Interviewer: The target is a metallo-beta-lactamase domain-containing protein from Bacillota: MEIIKRPLGLYKANCYVLKEDNQSLIIDPGFHSKHIIEMVGDSTPLAVLLTHGHCDHVSALDEICEYYNIPAYLHEGDHELLQLIRRRPSVYKKKMFTQCIPLQEGILIIDPFHIRVYHTPGHSAGSVCFEIEGHLFTGDTIFKQNVGNSDNYNGDAEDLHKSLCKILELDDALLVEPGHKDSTILGDEKNFIKNLHI

The starting antibody Fv, with its heavy chain (HC) and light chain (LC) each numbered sequentially, is: VH: QVQLQQSGAELVKPGASVKLSCTPSGFSIDDYNIQWVKQRPEQGLEWIGRIIPRWDLIKYDPKFQGKATITADTSSNTAYLQLSSLTSEDTAVYYCASSFLGYDVRWAMAYWGQGTTVTVSS VL: DIEMTQSPSSLGVSVGEKVTMSCKSSQNLFNQHDNKNQLAWYQQKPGQSPKLLIYWASTRYSGVPDRFTGTGSGTDFTLTISSVKAEDLAVYYCQQGLAPLLTFGAGTKLELK

Computed backbone of the complex, before any changes:
């Protein structure tokens, strides 16, 4: 599986394009749909996966879904965030209209991709992590030597704590692909996470 | 009812260029995808390409890259198809067609213009 | 490219007859995420623009008479007119919407005998 990563937009949110057998998945299309289309290249995109519903991870969602005629997946805990964005057109100029398929925790198969979804609320109510072929796409729950802020609209500090405890049980060898900043190895982050006072 | 008004017939010489227009009534062009379709005399429909004017996202059939240039102008609420280096092969009726953005059937062409006849003659 | 193959190229019919025509795609048009086949049918009468008849392989567009029926799935699709009227004499095109690069079939011409 090939992974193309670009920090996009003012907030430098990481957009990922995963490619296998000339087919692709797009994770967190935050900004700059033309740049994301270049990342997709000649591959056939199958779907958009959203780690959570904050604007810097979803602002090119409608563009990408309209251009490719593909679905988007978002945990229903964050569907309200998309409605809030749609009510503030001065920030995004146009209403967002893509209706997302609700993600559930567990196994999601979009062949050839086999995805394990972990519901990890805290940064937002609908935050998830995706495990795909040894990579863990953590959105804004875990970063290199940091964790997500839980003070946002539908964030919750106790939920974040429980989610981090859940992540500590995952395989040390997982490659963490965060919503911002650099990749890391989950095992290298576990001592930092254990020592947080949340 | 949505209407797509196209520009009038064109009689042009080989090697020239022509620019065709398509203007929707009732709604902003930013609410549509705009498709262009070619039909040669007594022949079928050929998809040329599409623009999504809201985001200036354009897709061409590879057969028309270099021949066709699709643009849109929000201030005039108009989409354009420019054809360059015209030959007799370009003699056809050119349709614009569309659907609304965000509909599940965004790829189905619900609204059609009346067509613009382009005749390329020596 | 997704190739669309229509057959027959023309049909001779009498008013009141039932007719069927075929459209085959080079790829499966079923989208598992919306559970719909990404296929449309258009009618083009002489001297007129095409008109959308059917989308999602079987859903009639607004104002289309119920004598027009789309069926099929995957790669094989059929348009049926249960009792042909004189006003139905036209060329019928299928079109796939699965890929961003849209493609049409070559058409089936419906003519009076």
């Amino acid at each position: 599986m090939e992974i193309i990563k670009r920090p996009l937009g003012l907030y430098k949110a990481n957009c990922y394009v995963l490619k296998e057998d000339n087919q692709s998945l797009i994770i967190d299309p935050g900004f700059h749909s033309k740049h994301i289309i270049e990342m997709v290249g000649d591959s056939t995109p199958l779907a958009v996966l959203l780690t959570h519903g904050h604007c810097d991870h979803v602002s090119a969602l409608d563009e990408i879904c309209e251009y490719y005629n593909i679905p988007a997946y978002l945990h229903e805990g964050d569907h309200e965030l998309l409605q809030l964005i749609r009510r503030r057109p001065s920030v995004y100029k146009k209403k967002m209209f893509t209706q997302c398929i609700p993600l559930q925790e567990g196994i999601l198969i979009i062949d050839p991709f086999h995805i394990r979804v972990y519901h990890t609320p805290g940064h937002s109510a609908g935050s998830v992590c995706f495990e795909i072929e040894g990579h863990l796409f953590t959105g804004d729950t875990i970063f290199k030597q940091n964790v997500g802020n839980s003070d946002n609209y539908n964030g919750d500090a106790e939920d974040l704590h429980k989610s981090l405890c859940k992540i500590l049980e995952l395989d040390d060898a997982l490659l963490v692909e965060p919503g911002h900043k650099d990749s890391t190895i989950l095992g290298d982050e576990k001592n930092f996470i254990k020592n947080l006072h949340i | 009812q949505v209407q797509l008004q196209q520009s009038g017939a064109e009689l042009v010489k080989p090697g020239a260029s022509v620019k065709l227009s398509c203007t929707p009534s009732g709604f902003s062009i930013d609410d549509y995808n705009i498709q262009w379709v070619k039909q040669r005399p007594e022949q079928g429909l050929e998809w040329i390409g599409r623009i999504i004017p809201r985001w200036d996202l354009i897709k061409y059939d590879p057969k028309f890259q270099g021949k066709a240039t699709i643009t849109a102008d929000t201030s005039s609420n108009t989409a354009y198809l420019q054809l360059s280096s015209l030959t007799s092969e370009d003699t056809a009726v050119y349709y614009c067609a569309s659907s609304f953005l965000g509909y599940d059937v965004r790829w189905a062409m619900a609204y059609w213009g009346q067509g613009t006849t382009v005749t390329v003659s020596s | 490219d997704i190739e669309m193959t229509q057959s027959p190229s023309s049909l001779g019919v009498s008013v009141g007859e039932k007719v069927t025509m075929s459209c085959k795609s080079s790829q499966n048009l079923f989208n598992q995420h919306d559970n719909k086949n990404q296929l449309a049918w258009y009618q083009q009468k002489p001297g007129q623009s095409p008109k959308l008849l059917i989308y999602w392989a079987s859903t009639r567009y607004s104002g289309v008479p119920d004598r027009f029926t789309g069926t099929g799935s995957g790669t094989d699709f059929t348009l049926t007119i249960s009792s042909v009227k004189a006003e139905d004499l036209a060329v019928y095109y299928c079109q796939q919407g699965l890929a961003p690069l849209l493609t049409f079939g070559a058409g089936t011409k419906l003519e009076l005998k």

Designer: Every structure and outcome here comes from computation, not measurement.

Interviewer: What happens with HC I52V, HC R106G and LC G97M?

Designer: The variant underperforms badly in silico, with no reliable pose. In the starting design, HC Ile52 rests against the target's helical Glu66, while HC Arg106, in CDR-H3, forms a salt bridge with Glu66 and hydrogen-bonds to the target's Cys65 backbone. LC Gly97 bonds through its backbone to target Asn69. Glycine cannot replace arginine's charge, which may contribute. The starting design remains the incumbent.

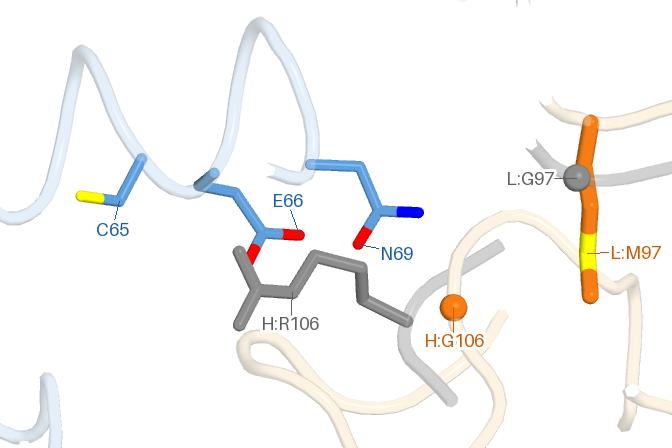
HC R106G and LC G97M near target Cys65, Glu66 and Asn69, with old side chains gray, new ones orange and target residues blue. Each close-up shows one of several predicted models, with close polar atoms joined by dashes; the text counts only contacts that most of the models share.

Interviewer: And HC I52H, L101F and R106Y?

Designer: They are predicted to weaken binding greatly, and the placement is uncertain. All three original side chains touch target Glu66, with HC Leu101 also reaching target Phe97. Rings may crowd this patch, and tyrosine offers no positive charge.

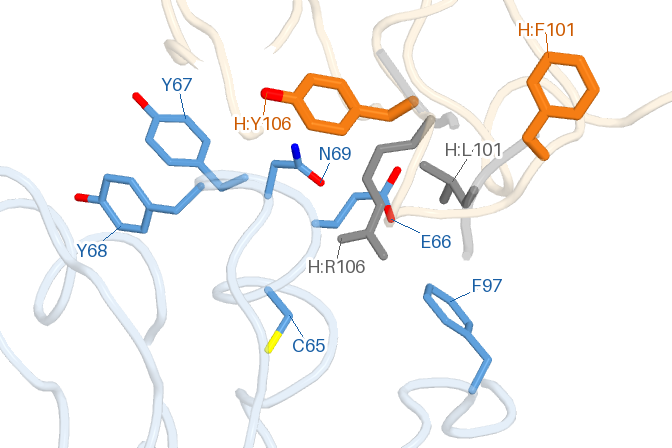
HC R106Y and L101F, laid onto the earlier pose, near target Glu66 and Phe97.

Interviewer: What about HC D30W, D56Q and R106H?

Designer: That combination is computed to be very unfavorable and yields no trustworthy pose. HC Asp30 only grazes target Lys94, but HC Asp56 pairs with target Lys34. With glutamine there and a mostly neutral histidine at HC 106, salt bridges to both Lys34 and Glu66 are probably forfeited.

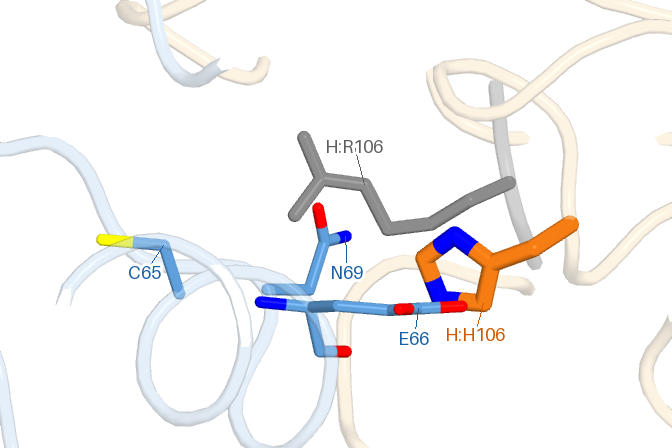
HC R106H near target Cys65, Glu66 and Asn69.

Interviewer: Next, HC R106K with LC G97A?

Designer: The pair is expected to reduce affinity. HC Lys106 keeps the charge but loses arginine's hold on target Cys65 and Glu66, merely brushing Asn69. LC Ala97 retains the backbone bond to Asn69, and HC Trp107 gains contact with target Tyr67 and Asn69, apparently without compensating for the lost salt bridge.

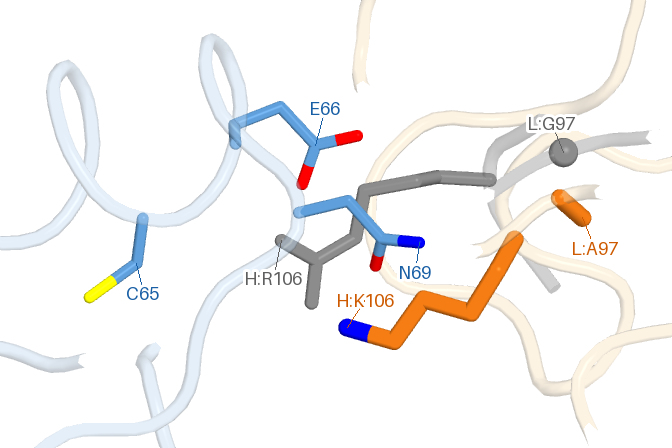
HC R106K and LC G97A near target Cys65, Glu66 and Asn69.

Interviewer: And HC R106K with LC L98V?

Designer: This variant outperforms the starting design in silico and becomes the incumbent. Here HC Lys106 keeps the salt bridge to target Glu66, though not the Cys65 bond. LC Val98 gives up leucine's faint contact with target Asn69, while LC Gln38 gains a hydrogen bond to Asn69 and LC Ala99 settles against it and target Tyr68. Lysine can evidently serve, with the accompanying LC mutation seeming to decide the result.

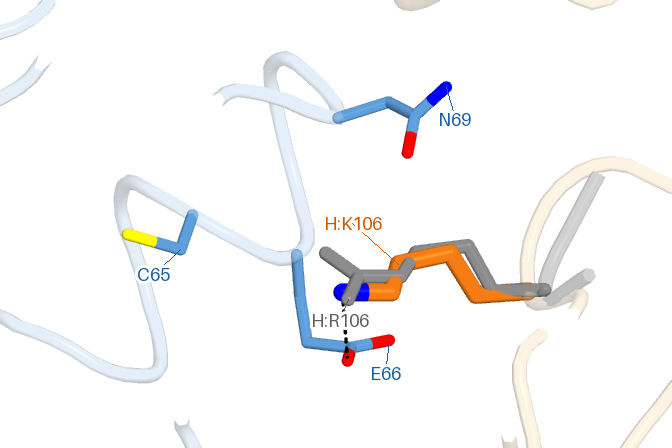
HC R106K beside target Cys65, Glu66 and Asn69.

Interviewer: How do HC R54D, HC D56V and LC P100I fare?

Designer: Predicted binding weakens sharply, with no dependable pose. HC Arg54 lies against the like-charged target Lys94, so aspartate looks reasonable there. However, valine cannot pair with target Lys34 as HC Asp56 does, and LC Pro100 normally nestles against target Tyr67 and Tyr68. Those changes could mask any benefit.

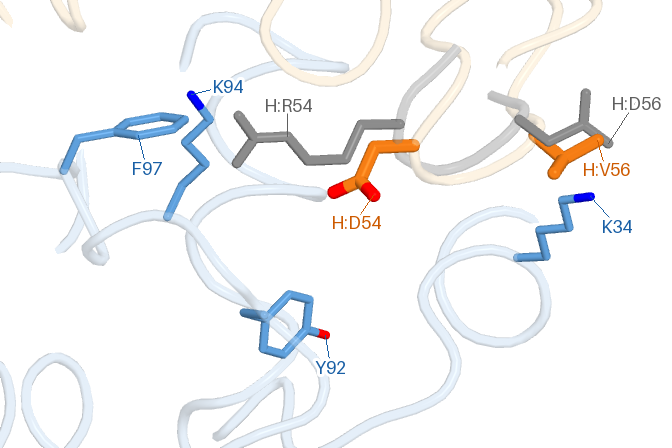
HC R54D and D56V, laid onto the earlier pose, near target Lys34 and Lys94.

Interviewer: What of HC R50F, K59V and L101H?

Designer: They fall far below the incumbent in silico, and no convincing complex emerges. HC Arg50 hydrogen-bonds to the backbone of target Tyr67, which phenylalanine's side chain cannot do. Valine may be too short to reach Tyr67 as HC Lys59 does, and histidine is more polar than the leucine facing target Phe97.

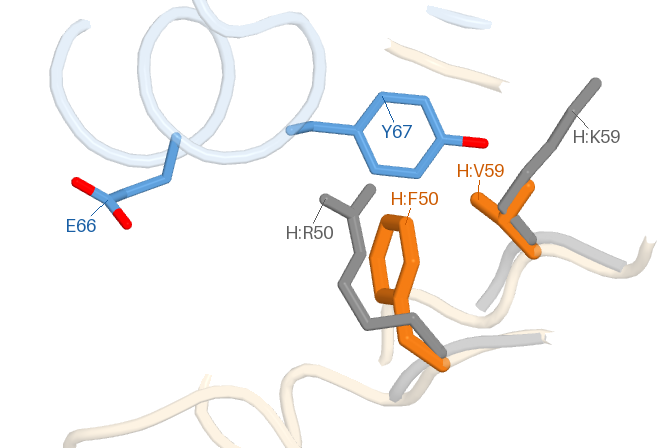
HC K59V and R50F, laid onto the earlier pose, near target Glu66 and Tyr67.

Interviewer: Then HC R54Y, HC W55H and LC H33M?

Designer: A large drop in affinity is expected, with the pose unresolved. HC Arg54 contacts target Lys94, and HC Trp55 spreads across target Asp62, Glu63, Glu66 and Phe97, a surface histidine probably cannot cover. LC His33 lies against target Pro71, Tyr73 and Ile101 and hydrogen-bonds to Tyr73. No single loss can be blamed.

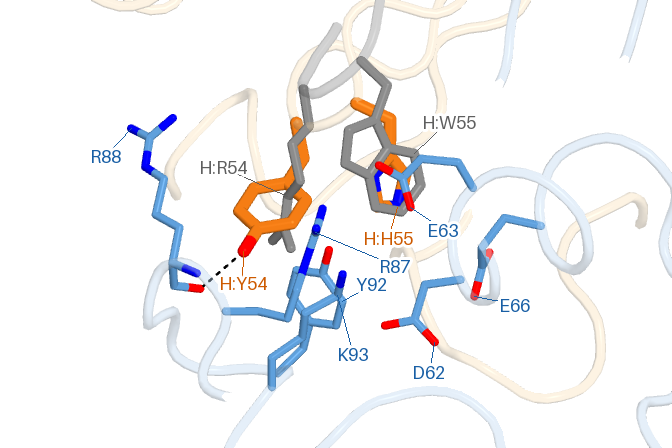
HC W55H and R54Y near target Asp62, Glu63 and Glu66.

Interviewer: How about HC R50Y, HC D56E and LC N31F?

Designer: These are computed to be strongly unfavorable. HC Tyr50 preserves the bond to target Tyr67's backbone and adds packing, as does HC Ile52. LC Phe31 just skims target Asn69, which LC Ala99 no longer contacts. HC Glu56 keeps its backbone bond to target Lys34 but loses the salt bridge, suggesting that length matters as well as charge.

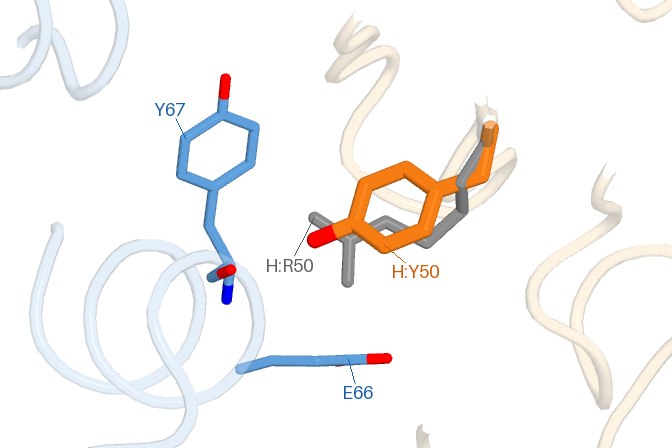
HC R50Y beside target Glu66 and Tyr67.

Interviewer: And HC W55N, HC D56E and LC G97Q?

Designer: The variant underperforms heavily in silico and cannot be placed reliably. Asparagine lacks HC Trp55's broad ring, glutamate may again miss the pairing with target Lys34, and glutamine adds bulk where LC Gly97 approaches target Asn69. Any of these could contribute.

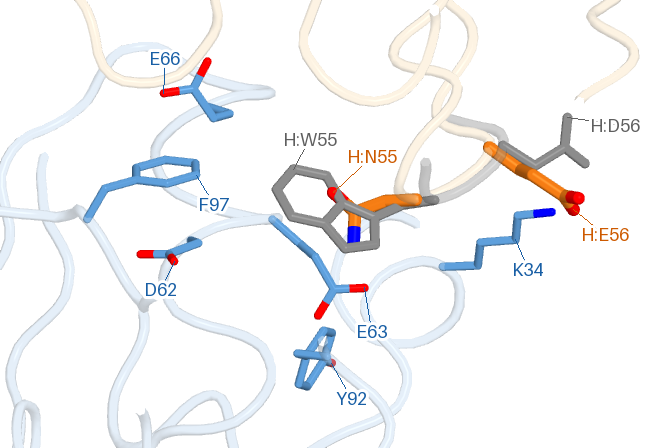
HC W55N and D56E, laid onto the earlier pose, near target Lys34, Asp62, Glu63, Glu66 and Phe97.

Interviewer: What comes of HC L101I, HC W107F and LC N31R?

Designer: They are predicted to strengthen binding, and all are carried forward. HC Ile101 touches both Glu66 and Phe97 on the target, where the incumbent's leucine reaches only Phe97. LC Arg31 hydrogen-bonds to target Asn69, unlike the shorter asparagine, and HC Phe107 stays peripheral, like tryptophan. HC Ile52 gains contact with target Tyr67 and HC Lys106 with Asn69. Together, these apparently outweigh LC His33 leaving target Tyr73 and LC Ala99 leaving Asn69.

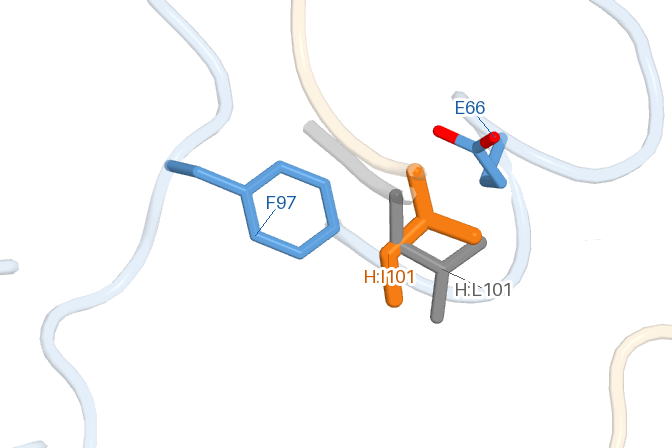
HC L101I beside target Glu66 and Phe97.

Interviewer: Now HC I52S with G102T?

Designer: The computed effect is severely unfavorable, leaving no credible pose. Serine lacks the hydrophobic bulk that HC Ile52 sets against target Glu66 and Tyr67. HC Gly102 hydrogen-bonds to Glu66 through its backbone, and a branched threonine may hinder that close approach.

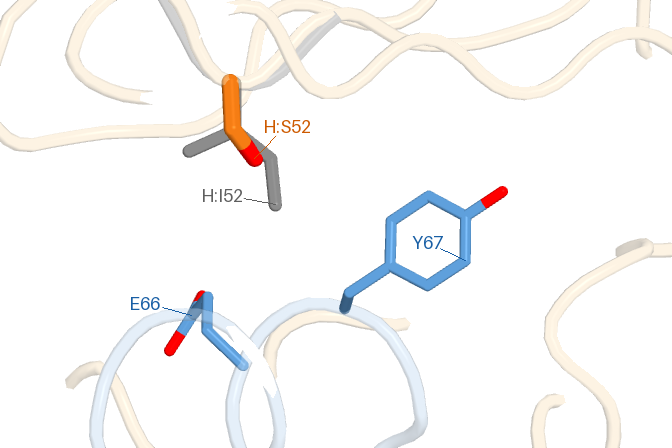
HC I52S, laid onto the earlier pose, near target Glu66 and Tyr67.

Interviewer: What about HC N33D, HC G102P and LC G97R?

Designer: They are expected to reduce affinity substantially. HC 33 loses its slight touch on target Glu66, and both glycines' backbone bonds, to Glu66 and target Asn69, disappear. Proline has no amide hydrogen to donate, and the new aspartate may repel Glu66. HC Trp55 gains a hydrogen bond to Glu66 but stops packing against it and target Asp62.

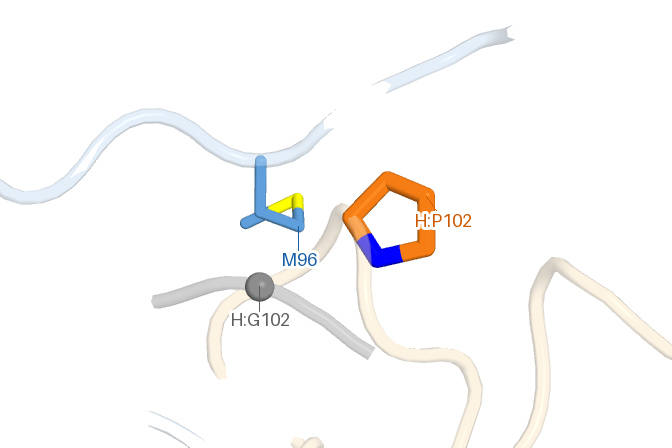
HC G102P near target Met96, with the old binder laid onto the new pose.

Interviewer: And HC L57Y, HC Y103F and LC R31S?

Designer: In silico this trails the incumbent by a wide margin, with the placement in doubt. HC Leu57 fits against target Lys34, Ile37, Glu63 and Tyr67, where tyrosine may be too large. Serine probably cannot reach target Asn69 as LC Arg31 does. HC Tyr103 has no stable target contact to lose.

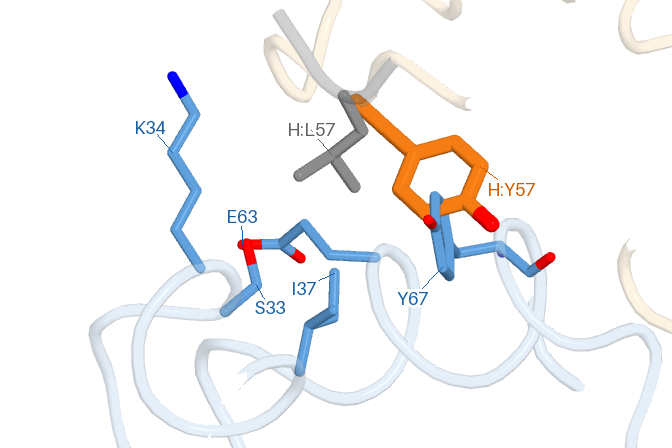
HC L57Y, laid onto the earlier pose, among target Lys34, Ile37, Glu63 and Tyr67.

Interviewer: How does HC D56N with I58P do?

Designer: Binding is predicted to weaken markedly. Neutral HC Asn56 loses both the salt bridge and the backbone bond to target Lys34. HC Pro58 grazes target Tyr67 as isoleucine does, but may distort CDR-H2. Other links also go: HC Leu57 to target Ile37, HC Asp31 to target Lys94, and LC Gln38 to target Asn69.

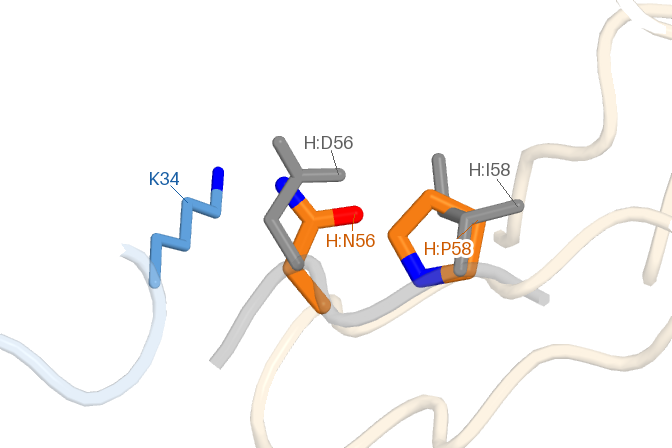
HC D56N and I58P near target Lys34.

Interviewer: What about HC S99Q, HC Y103S and LC Q38D?

Designer: This set is computed to be favorable and becomes the incumbent. Neither HC position holds a steady target contact before or after. LC Asp38 hydrogen-bonds to target Asn69, as glutamine does, while LC Arg31 loses its bond there and HC Arg50 gains packing on target Tyr67. These modest shifts do not clearly explain the gain.

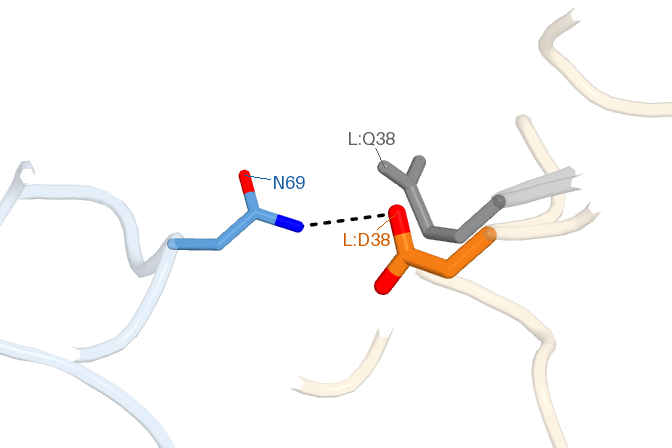
LC Q38D beside target Asn69.

Interviewer: And HC W55Y with G102T?

Designer: The pair underperforms in silico, so the incumbent stands. HC Tyr55 still covers target Asp62, Glu63 and Glu66 but misses Phe97. HC Thr102 loses the backbone bond to Glu66 and only brushes target Met96. HC Arg50's packing on target Tyr67 also goes, as do the contacts of HC Lys106 and LC Asp38 with target Asn69. The smaller ring and the loss of glycine may both matter.

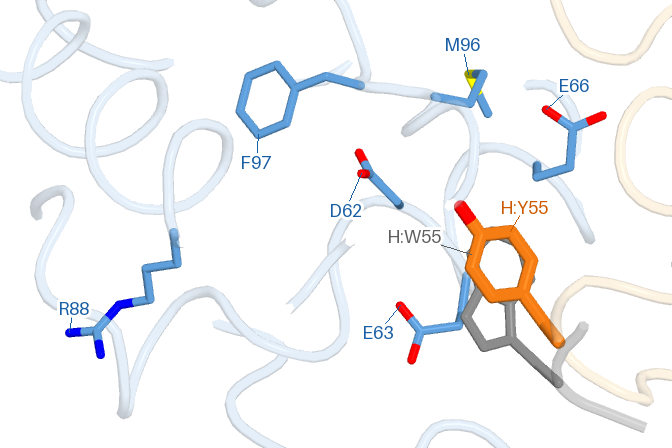
HC W55Y near target Asp62, Glu63, Glu66 and Phe97.

Interviewer: Which design is best overall?

Designer: The one carrying HC S99Q, L101I, Y103S, R106K and W107F with LC N31R, Q38D and L98V. It far outperforms the start in silico, with a confidently predicted interface. Its sequence is: VH: QVQLQQSGAELVKPGASVKLSCTPSGFSIDDYNIQWVKQRPEQGLEWIGRIIPRWDLIKYDPKFQGKATITADTSSNTAYLQLSSLTSEDTAVYYCASQFIGSDVKFAMAYWGQGTTVTVSS VL: DIEMTQSPSSLGVSVGEKVTMSCKSSQNLFRQHDNKNDLAWYQQKPGQSPKLLIYWASTRYSGVPDRFTGTGSGTDFTLTISSVKAEDLAVYYCQQGVAPLLTFGAGTKLELK

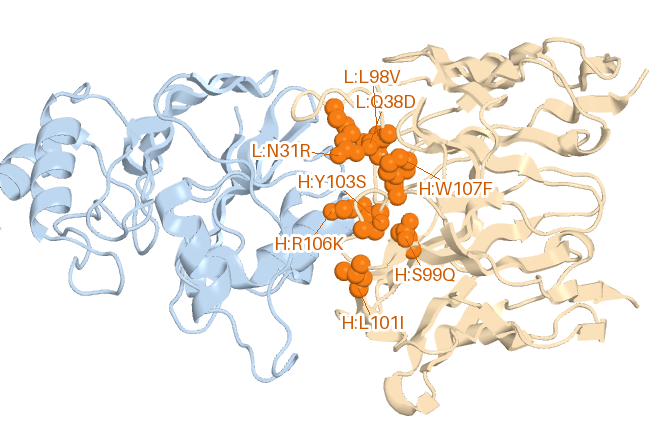
The whole final complex, target pale blue and binder pale orange, with side chains that differ from the start as orange spheres.

Interviewer: What does this target want from a binder?

Designer: The predictions favor a close fit around the target's helical Glu66 and Tyr67. Glu66 takes a positive partner at HC 106, a backbone bond from HC Gly102, and packing from HC Ile52 and the broad HC Trp55. Tyr67 takes a hydrogen bond from HC Arg50 and packing from HC Leu57, HC Lys59 and LC Pro100. Target Phe97 suits Trp55 and a branched aliphatic residue at HC 101. Target Lys34 and Lys94 pair with aspartates at HC 56 and 31, while target Asn69 suits hydrogen bonds from LC 38 and the LC Gly97 backbone.

The predictions argue against replacing those glycines, shrinking HC Trp55 or Ile52, removing the charge at HC 106, or altering HC Asp56, even to glutamate. Since the mutations always come in groups, these are recurring patterns rather than isolated effects.